Nanobody substitutions against DNA-deoxyinosine glycosylase

The target was DNA-deoxyinosine glycosylase from Bacillaceae, and the binder was a nanobody (VHH). Residues are numbered sequentially along each chain as shown.

Target sequence: MRIESMKPIVGPEPKLLIVGSMPGAKSLAEQQYYAHPRNHFWMIIGDLFGYPLYEASYQMKQEIMMDHHVAVWDVLKHCEREGSLDQDIRSEVPNDVQSFLERHPHIRTIGCNGRKAYDSLTRHVPLHEEVYISYLPSTSPVPGRNVKTYEQKRDAWKNLFKEAAIIE
Starting nanobody sequence: QVQLVESGGGLVQAGGSLRLSCGASGTNTRINNAGWYRQASGKQRELVASITGDGDPYYADSVKGRFTISRDNAKNTVYLQMNSLKPEDTAVYYCKAVIMRGNRHRFYWGQGTQVTVSS

In silico complex, binder last:
Amino acid sequence: MRIESMKPIVGPEPKLLIVGSMPGAKSLAEQQYYAHPRNHFWMIIGDLFGYPLYEASYQMKQEIMMDHHVAVWDVLKHCEREGSLDQDIRSEVPNDVQSFLERHPHIRTIGCNGRKAYDSLTRHVPLHEEVYISYLPSTSPVPGRNVKTYEQKRDAWKNLFKEAAIIE
Amino acid sequence: QVQLVESGGGLVQAGGSLRLSCGASGTNTRINNAGWYRQASGKQRELVASITGDGDPYYADSVKGRFTISRDNAKNTVYLQMNSLKPEDTAVYYCKAVIMRGNRHRFYWGQGTQVTVSS
Repeated sequence: MRIESMKPIVGPEPKLLIVGSMPGAKSLAEQQYYAHPRNHFWMIIGDLFGYPLYEASYQMKQEIMMDHHVAVWDVLKHCEREGSLDQDIRSEVPNDVQSFLERHPHIRTIGCNGRKAYDSLTRHVPLHEEVYISYLPSTSPVPGRNVKTYEQKRDAWKNLFKEAAIIE
Repeated sequence: QVQLVESGGGLVQAGGSLRLSCGASGTNTRINNAGWYRQASGKQRELVASITGDGDPYYADSVKGRFTISRDNAKNTVYLQMNSLKPEDTAVYYCKAVIMRGNRHRFYWGQGTQVTVSS
């Protein structure tokens, strides 16, 4: 089945870009980033900003991200996926992340939400600029070995947001 | 300063083999995810092969079965073994890598090494 990624959340002056590999089924169905109710993304970001983002409307989530200079996108533009798992992804076509960075030159850091995003970004994106890239523990509710606690994930995300000067 | 350095290019007859190497200079630097791109004269740069930090390879269809990407983490080096070379493999080959210097990760490109395959 061929699937298409979503448009980025982006305001006029982003400093940090967060990417996943490709939206999950729930996010595609609702056309909202990280829509799965058990995904930790909005709860973590809310903790970092001191605002209850998890409970907020999606419109408010987008506005708060833009106001804090954080853009959200995915590495892949479209692909073929037989199931709903990242490991099922085939025929990958990346988004033009390099052009996005050229249009938003204040982005100096890319945070990769999970291992697949990190691997896909580094494989497919022929960056012209030296930007910092951070691997972040996935906010996805996938069970498995070596799953980090909420606090461990939040702390890793907090460190990135501090390094990118998004929070103090 | 941190630099990626390619080596191993040259002139080779069709059917021959070459091994490209890519290493990183500088103290406390480690190559993480890396890959090889190539650019033939008048063409766009294209992905040839990539390898993750833990050794998971990926290959473009045009080189599957002929090229092998590998890494030696102890030497901080990535290799591209190119077998059964064809004239259409002629290009400048560029190493691209994420280099970890302490807690910082950045993309770097090498300067390129010429591979020429004569018929």

All structures and binding outcomes described here were computed from predicted complexes and interfaces; none has been measured.

1. The first candidate carried Arg106Leu, in CDR3 of the nanobody, and was predicted to be neutral against the incumbent, the best design so far. In the incumbent, Arg106 formed a salt bridge with target Glu130 and packed against target Tyr132. Leu106 kept the Tyr132 packing but, having no charge, lost the salt bridge. One inference is that the greasier side chain made up for the lost ion pair. The incumbent kept Arg106.

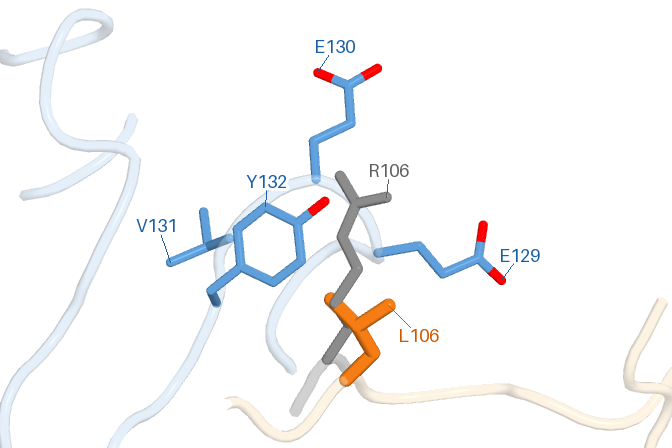
Close-up of Arg106Leu near target Glu129, Glu130, Val131 and Tyr132, with the old side chain in gray, the new one in orange and the target's residues in blue. Throughout, dashed lines are the polar contacts of just the one model drawn; the text counts only contacts that most of the models share.

2. The next candidate tested His105Tyr, also in CDR3. The substitution was predicted to be beneficial, and Tyr105 was carried forward. The listed contacts were the same before and after: residue 105 packed against target Ile133 and paired with it through a hydrogen bond between the two backbones. That bond does not depend on the side chain, so the contacts do not account for the gain. Tyrosine's larger aromatic ring may simply have covered more of the target surface.

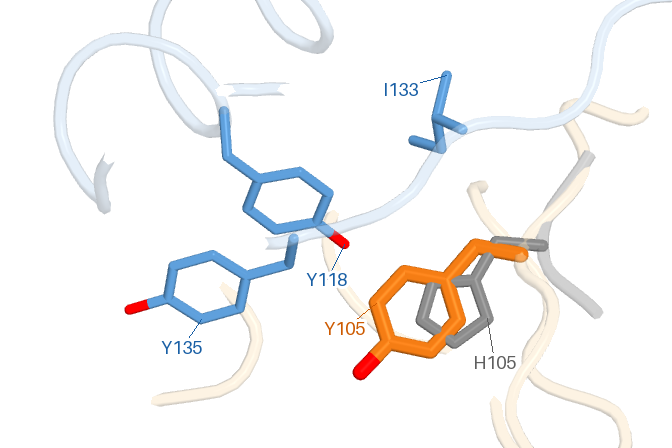
Close-up of His105Tyr with target Tyr118, Ile133 and Tyr135.

3. Asn33Tyr/Thr52Trp/Arg106Lys combined changes in CDR1, CDR2 and CDR3. Predicted binding was much weaker, and the incumbent stood. Before the change, Asn33 packed against target Tyr118 and Thr122 and hydrogen-bonded to Asp119 and Thr122. Thr52 made only slight contact with Arg115, Asp119 and Arg123, while the side chain of Arg106 hydrogen-bonded to the backbone of Glu129 and packed against Tyr132. The candidate's binding pose could not be modelled with confidence, so its new contacts are unknown. Tyrosine and tryptophan are far bulkier than the residues they replaced and may not have fitted, but the three effects cannot be separated.

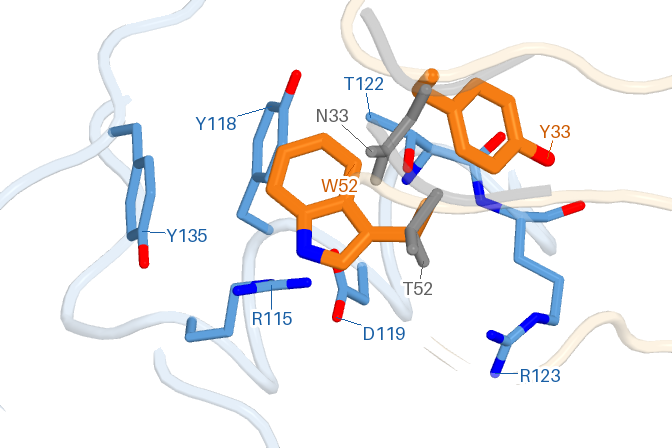
Close-up of Asn33Tyr and Thr52Trp, with the variant laid onto the earlier design's pose, near target Arg115, Tyr118, Asp119, Thr122, Arg123 and Tyr135.

4. Tyr58Lys/Tyr105Arg/Phe107Pro changed one CDR2 residue and two in CDR3. The combination was predicted to be strongly deleterious and was dropped. In the incumbent, Tyr58 lay against target Arg123, Tyr105 held its packing and backbone pairing with Ile133, and Phe107 packed against Thr122, Leu127 and Ile133. Again the model gave no reliable pose for the candidate. Lys58 would have put a positive charge where tyrosine had met the positively charged Arg123, a plausible source of repulsion, though no single substitution can be blamed.

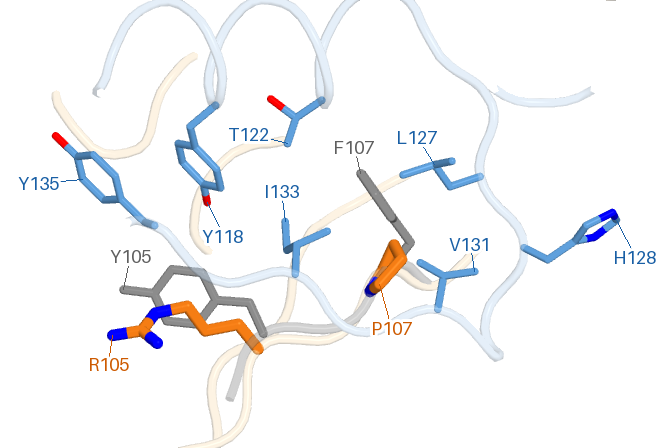
Close-up of Tyr105Arg and Phe107Pro, with the variant laid onto the earlier design's pose, near target Tyr118, Thr122, Leu127, His128, Val131, Ile133 and Tyr135.

5. Tyr58Ser was tried alone, and its predicted affinity was lower than the incumbent's, so Tyr58 stayed. The tyrosine had packed against target Arg123; the serine made only marginal contact with it. The likely reason is size: serine is too small to replace the broad face that an aromatic ring offers to the arginine side chain.

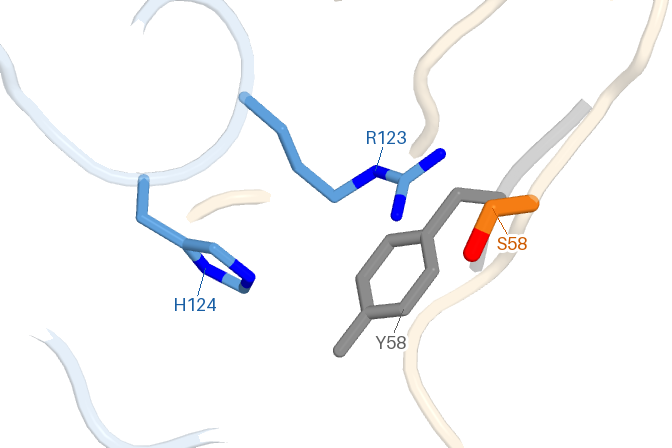
Close-up of Tyr58Ser with target Arg123 and His124.

6. Arg104Phe, in CDR3, was predicted to be beneficial, and Phe104 joined the incumbent. The arginine had packed only against target Tyr132. The phenylalanine kept that contact and added Thr109, Ser134, Leu160 and Glu163. Elsewhere, the binder's Val98 gained packing against Tyr118, while Asn33 lost its packing against Thr122. An uncharged aromatic side chain probably suited this partly hydrophobic patch, which includes Tyr132 and Leu160, better than a charged one.

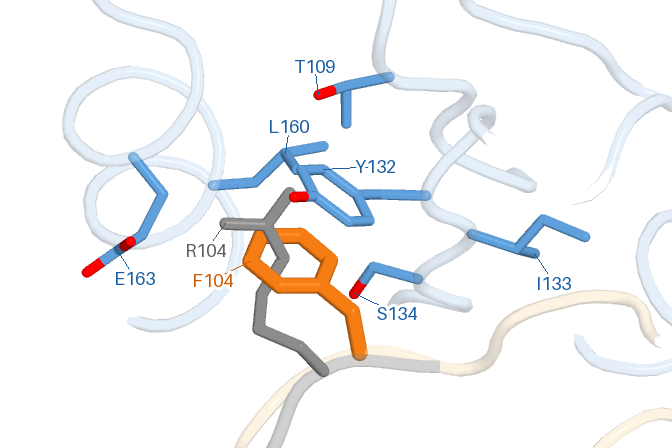
Close-up of Arg104Phe with target Thr109, Tyr132, Ile133, Ser134, Leu160 and Glu163.

7. Asn32Asp, in CDR1, made no real difference to predicted binding, and the incumbent remained as it was. Asn32 had hydrogen-bonded to target Tyr118. Asp32 kept that bond and formed a salt bridge with Arg115, as expected for opposite charges. At the same time, however, the binder's Asp54 lost its own salt bridge with Arg115. One acidic partner seems to have replaced another, which would fit the absence of a net gain.

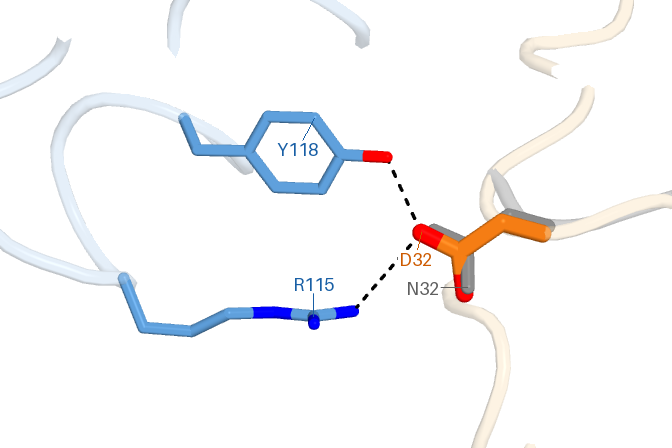
Close-up of Asn32Asp with target Arg115 and Tyr118.

8. Tyr58Leu/Lys96Arg/Phe104Met spanned CDR2 and CDR3, and its predicted affinity was far lower than the incumbent's. It was not kept. Leu58 still packed against target Arg123 but lost His124. Arg96 kept the side-chain hydrogen bond to the backbone of Thr122, added one to the backbone of Val125, and packed against Pro126. Met104 retained only Tyr132 of the five residues that Phe104 had touched. Asn32 gained packing against Tyr118, and Asp56 gained a salt bridge and a backbone hydrogen bond to Arg123, whereas Val98 lost Tyr118. Losing two aromatic rings may have outweighed these gains, but the substitutions were not tested apart.

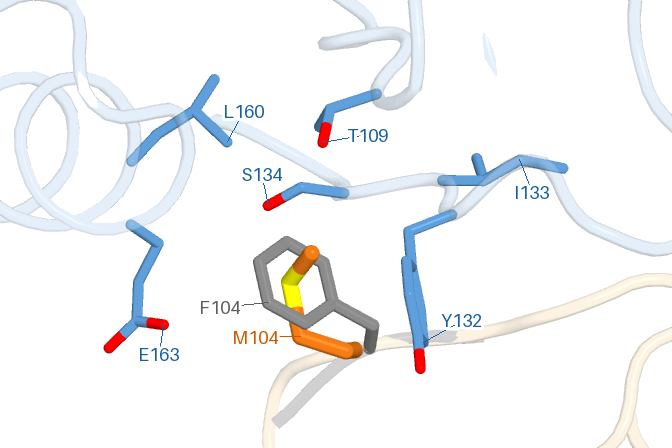
Close-up of Phe104Met with target Thr109, Tyr132, Ile133, Ser134, Leu160 and Glu163.

9. Asn32Asp/Gly53Leu/Phe107Thr touched all three CDRs. Predicted binding was stronger, and all three substitutions were carried forward. Asp32 again bridged to target Arg115 and hydrogen-bonded to Tyr118, now also packing against it. Gly53 had made no steady contact, and Leu53 only grazed Arg115. Thr107 kept Leu127 but gave up Thr122 and Ile133, and the backbone of Trp109 lost a hydrogen bond to Glu129. With contacts both won and lost, the modelled interface does not explain the improvement. Asn32Asp had been neutral alone, in the same background, so the credit may lie with the other two or with the combination.

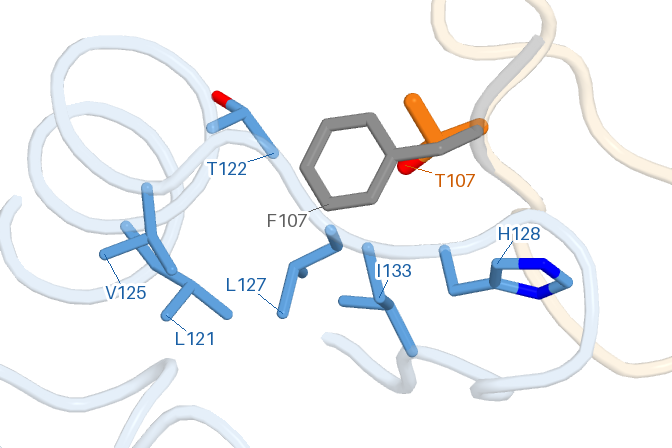
Close-up of Phe107Thr with target Leu121, Thr122, Val125, Leu127, His128 and Ile133.

10. Val98Met, in CDR3, was predicted to be neutral, and Val98 was retained. The valine had packed against target Tyr118 and Thr122; the methionine kept Thr122 and exchanged Tyr118 for Ile133. Lys96 gained a side-chain hydrogen bond to the backbone of Val125 and packing against Pro126, while Leu47 and Ser50 lost their contacts with Arg123. Both side chains are hydrophobic, which may be why the exchange cost so little.

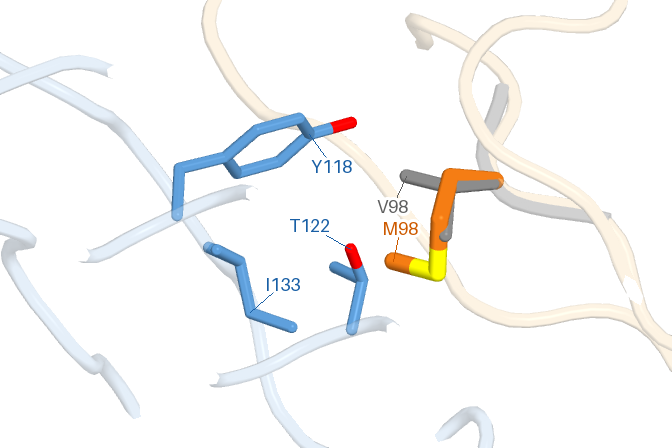
Close-up of Val98Met with target Tyr118, Thr122 and Ile133.

11. Tyr58Trp, in CDR2, left predicted affinity about the same, so the incumbent kept its tyrosine. Both side chains packed against target Arg123 and His124, and with tryptophan in place the backbone of Asp56 also hydrogen-bonded to Arg123. The simplest inference is that either large aromatic residue can cover this part of the target.

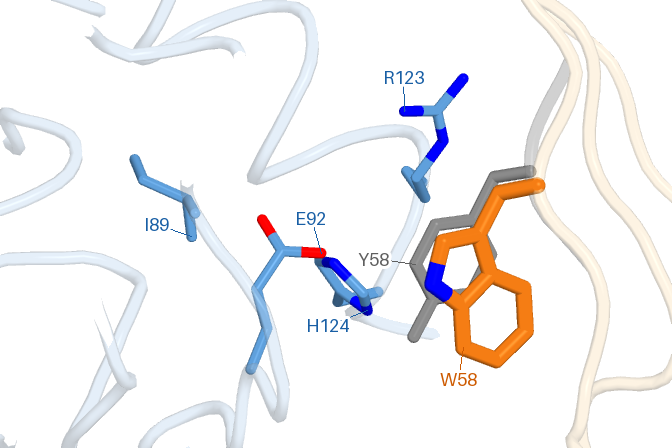
Close-up of Tyr58Trp with target Ile89, Glu92, Arg123 and His124.

12. Tyr108Gly, in CDR3, was predicted to be strongly deleterious, and the incumbent was unchanged. Residue 108 itself had only a marginal contact with target Glu129, before and after. The losses lay elsewhere: Asn103 no longer hydrogen-bonded to Glu163, and Phe104 lost Thr109 and Ser134, though Lys96 gained a hydrogen bond to the backbone of Val125. Glycine is small and flexible, so it may have loosened the loop that positions its neighbours.

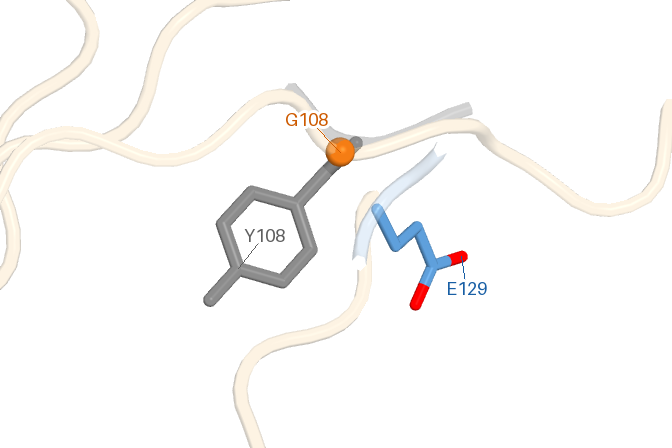
Close-up of Tyr108Gly with target Glu129.

13. Val98Ile/Arg106Ser/Thr107Asp placed three changes in CDR3. Predicted binding was far weaker, and none was adopted. Val98 had packed against target Tyr118 and Thr122, Arg106 had bonded to the backbone of Glu129 and packed against Tyr132, and Thr107 had rested against Leu127. No trustworthy pose emerged for the candidate. Since Arg106Leu had earlier been neutral, loss of the arginine's charge is not a sufficient explanation; a new negative charge from Asp107 near the acidic Glu129 and Glu130 may have contributed.

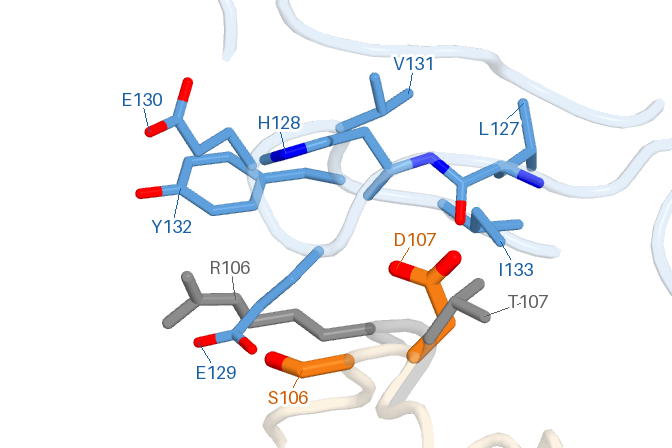
Close-up of Thr107Asp and Arg106Ser, with the variant laid onto the earlier design's pose, near target Leu127, His128, Glu129, Glu130, Val131, Tyr132 and Ile133.

14. Thr52Leu/Asp56Asn/Phe104Leu, across CDR2 and CDR3, was predicted to be neutral overall, and the incumbent stayed in place. Leu52 kept target Asp119 and added Arg123. Asn56 formed hydrogen bonds to Arg123 through both backbone and side chain, where Asp56 had made only slight contact. Leu104 held on to Tyr132, Ser134 and Glu163 but lost Thr109 and Leu160, and two other contacts vanished: Leu47 with Arg123 and Asn103 with Glu163. Gains around Arg123 may have balanced the smaller footprint of leucine at 104.

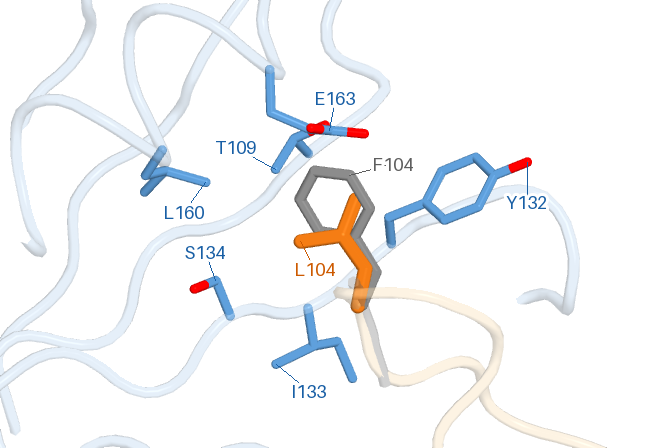
Close-up of Phe104Leu with target Thr109, Tyr132, Ile133, Ser134, Leu160 and Glu163.

15. Asn33Ser/Val98Ile/Phe104Arg changed one CDR1 residue and two in CDR3. It was predicted to be strongly deleterious and was rejected. Asn33 had hydrogen-bonded to target Arg115, Asp119 and Thr122 and packed against Tyr118; Ser33 kept only the bond to Thr122. Ile98 lost Tyr118, and Arg104 kept only Tyr132. The backbone of Trp109 gained a hydrogen bond to Glu129. The return of a charged residue at 104 probably hurt, in line with the earlier gain from Arg104Phe, but the shares of the three cannot be divided.

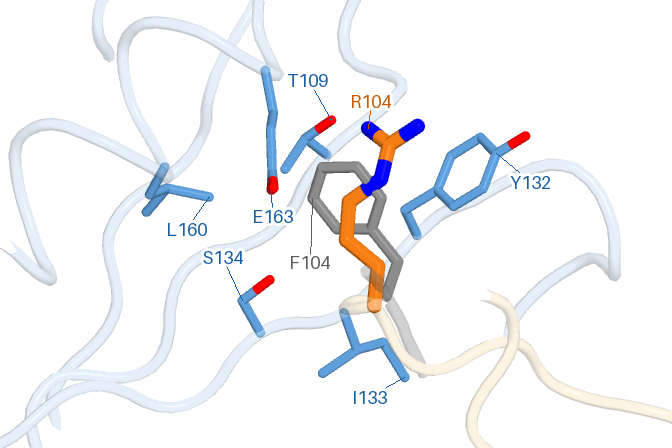
Close-up of Phe104Arg with target Thr109, Tyr132, Ile133, Ser134, Leu160 and Glu163.

The best design overall was the candidate from trial 9, which combined Asn32Asp, Gly53Leu, Arg104Phe, His105Tyr and Phe107Thr. Its predicted binding was far stronger than that of the starting nanobody.

Final nanobody sequence: QVQLVESGGGLVQAGGSLRLSCGASGTNTRIDNAGWYRQASGKQRELVASITLDGDPYYADSVKGRFTISRDNAKNTVYLQMNSLKPEDTAVYYCKAVIMRGNFYRTYWGQGTQVTVSS

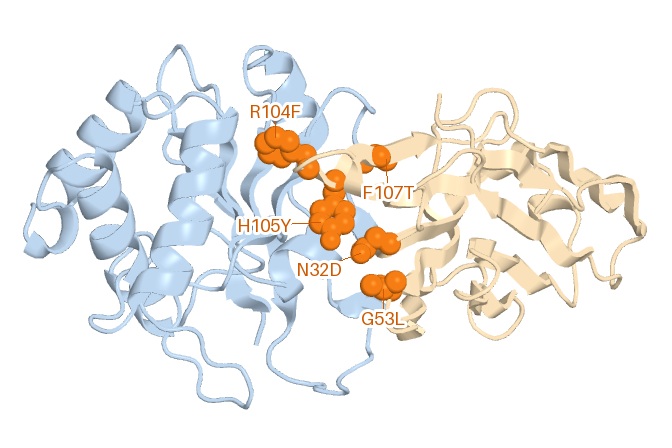
The whole final complex, with the target in pale blue, the binder in pale orange and the side chains that differ from the start as orange spheres.

What this target wants from a binder

The predictions favor a large hydrophobic side chain at position 104, facing target Tyr132, Ser134, Leu160 and Glu163. Phenylalanine has the best support; leucine was tolerated within a neutral group, while methionine and a return to arginine appeared only in groups that fared badly. Position 58 favors a broad aromatic residue against Arg123 and His124: tyrosine and tryptophan were equivalent, and serine was worse. At 105, tyrosine was preferred to histidine beside Ile133.

In CDR1, asparagine at 33 supplies polar contacts to Arg115, Asp119 and Thr122, and both replacements came in losing groups. Position 32 accepts asparagine or aspartate, the latter pairing with Arg115. Position 98 suits valine or methionine, and 106 tolerates leucine as well as arginine. Tyr108 is worth keeping despite its slight contact with the target. Leu53 and Thr107 belong to the best design, but their separate value is unproven.

The predictions advise against a small residue at 58 and glycine at 108. With less certainty, because the changes came in groups, they also caution against lysine at 58, bulky aromatics at 33 and 52, and proline or aspartate at 107.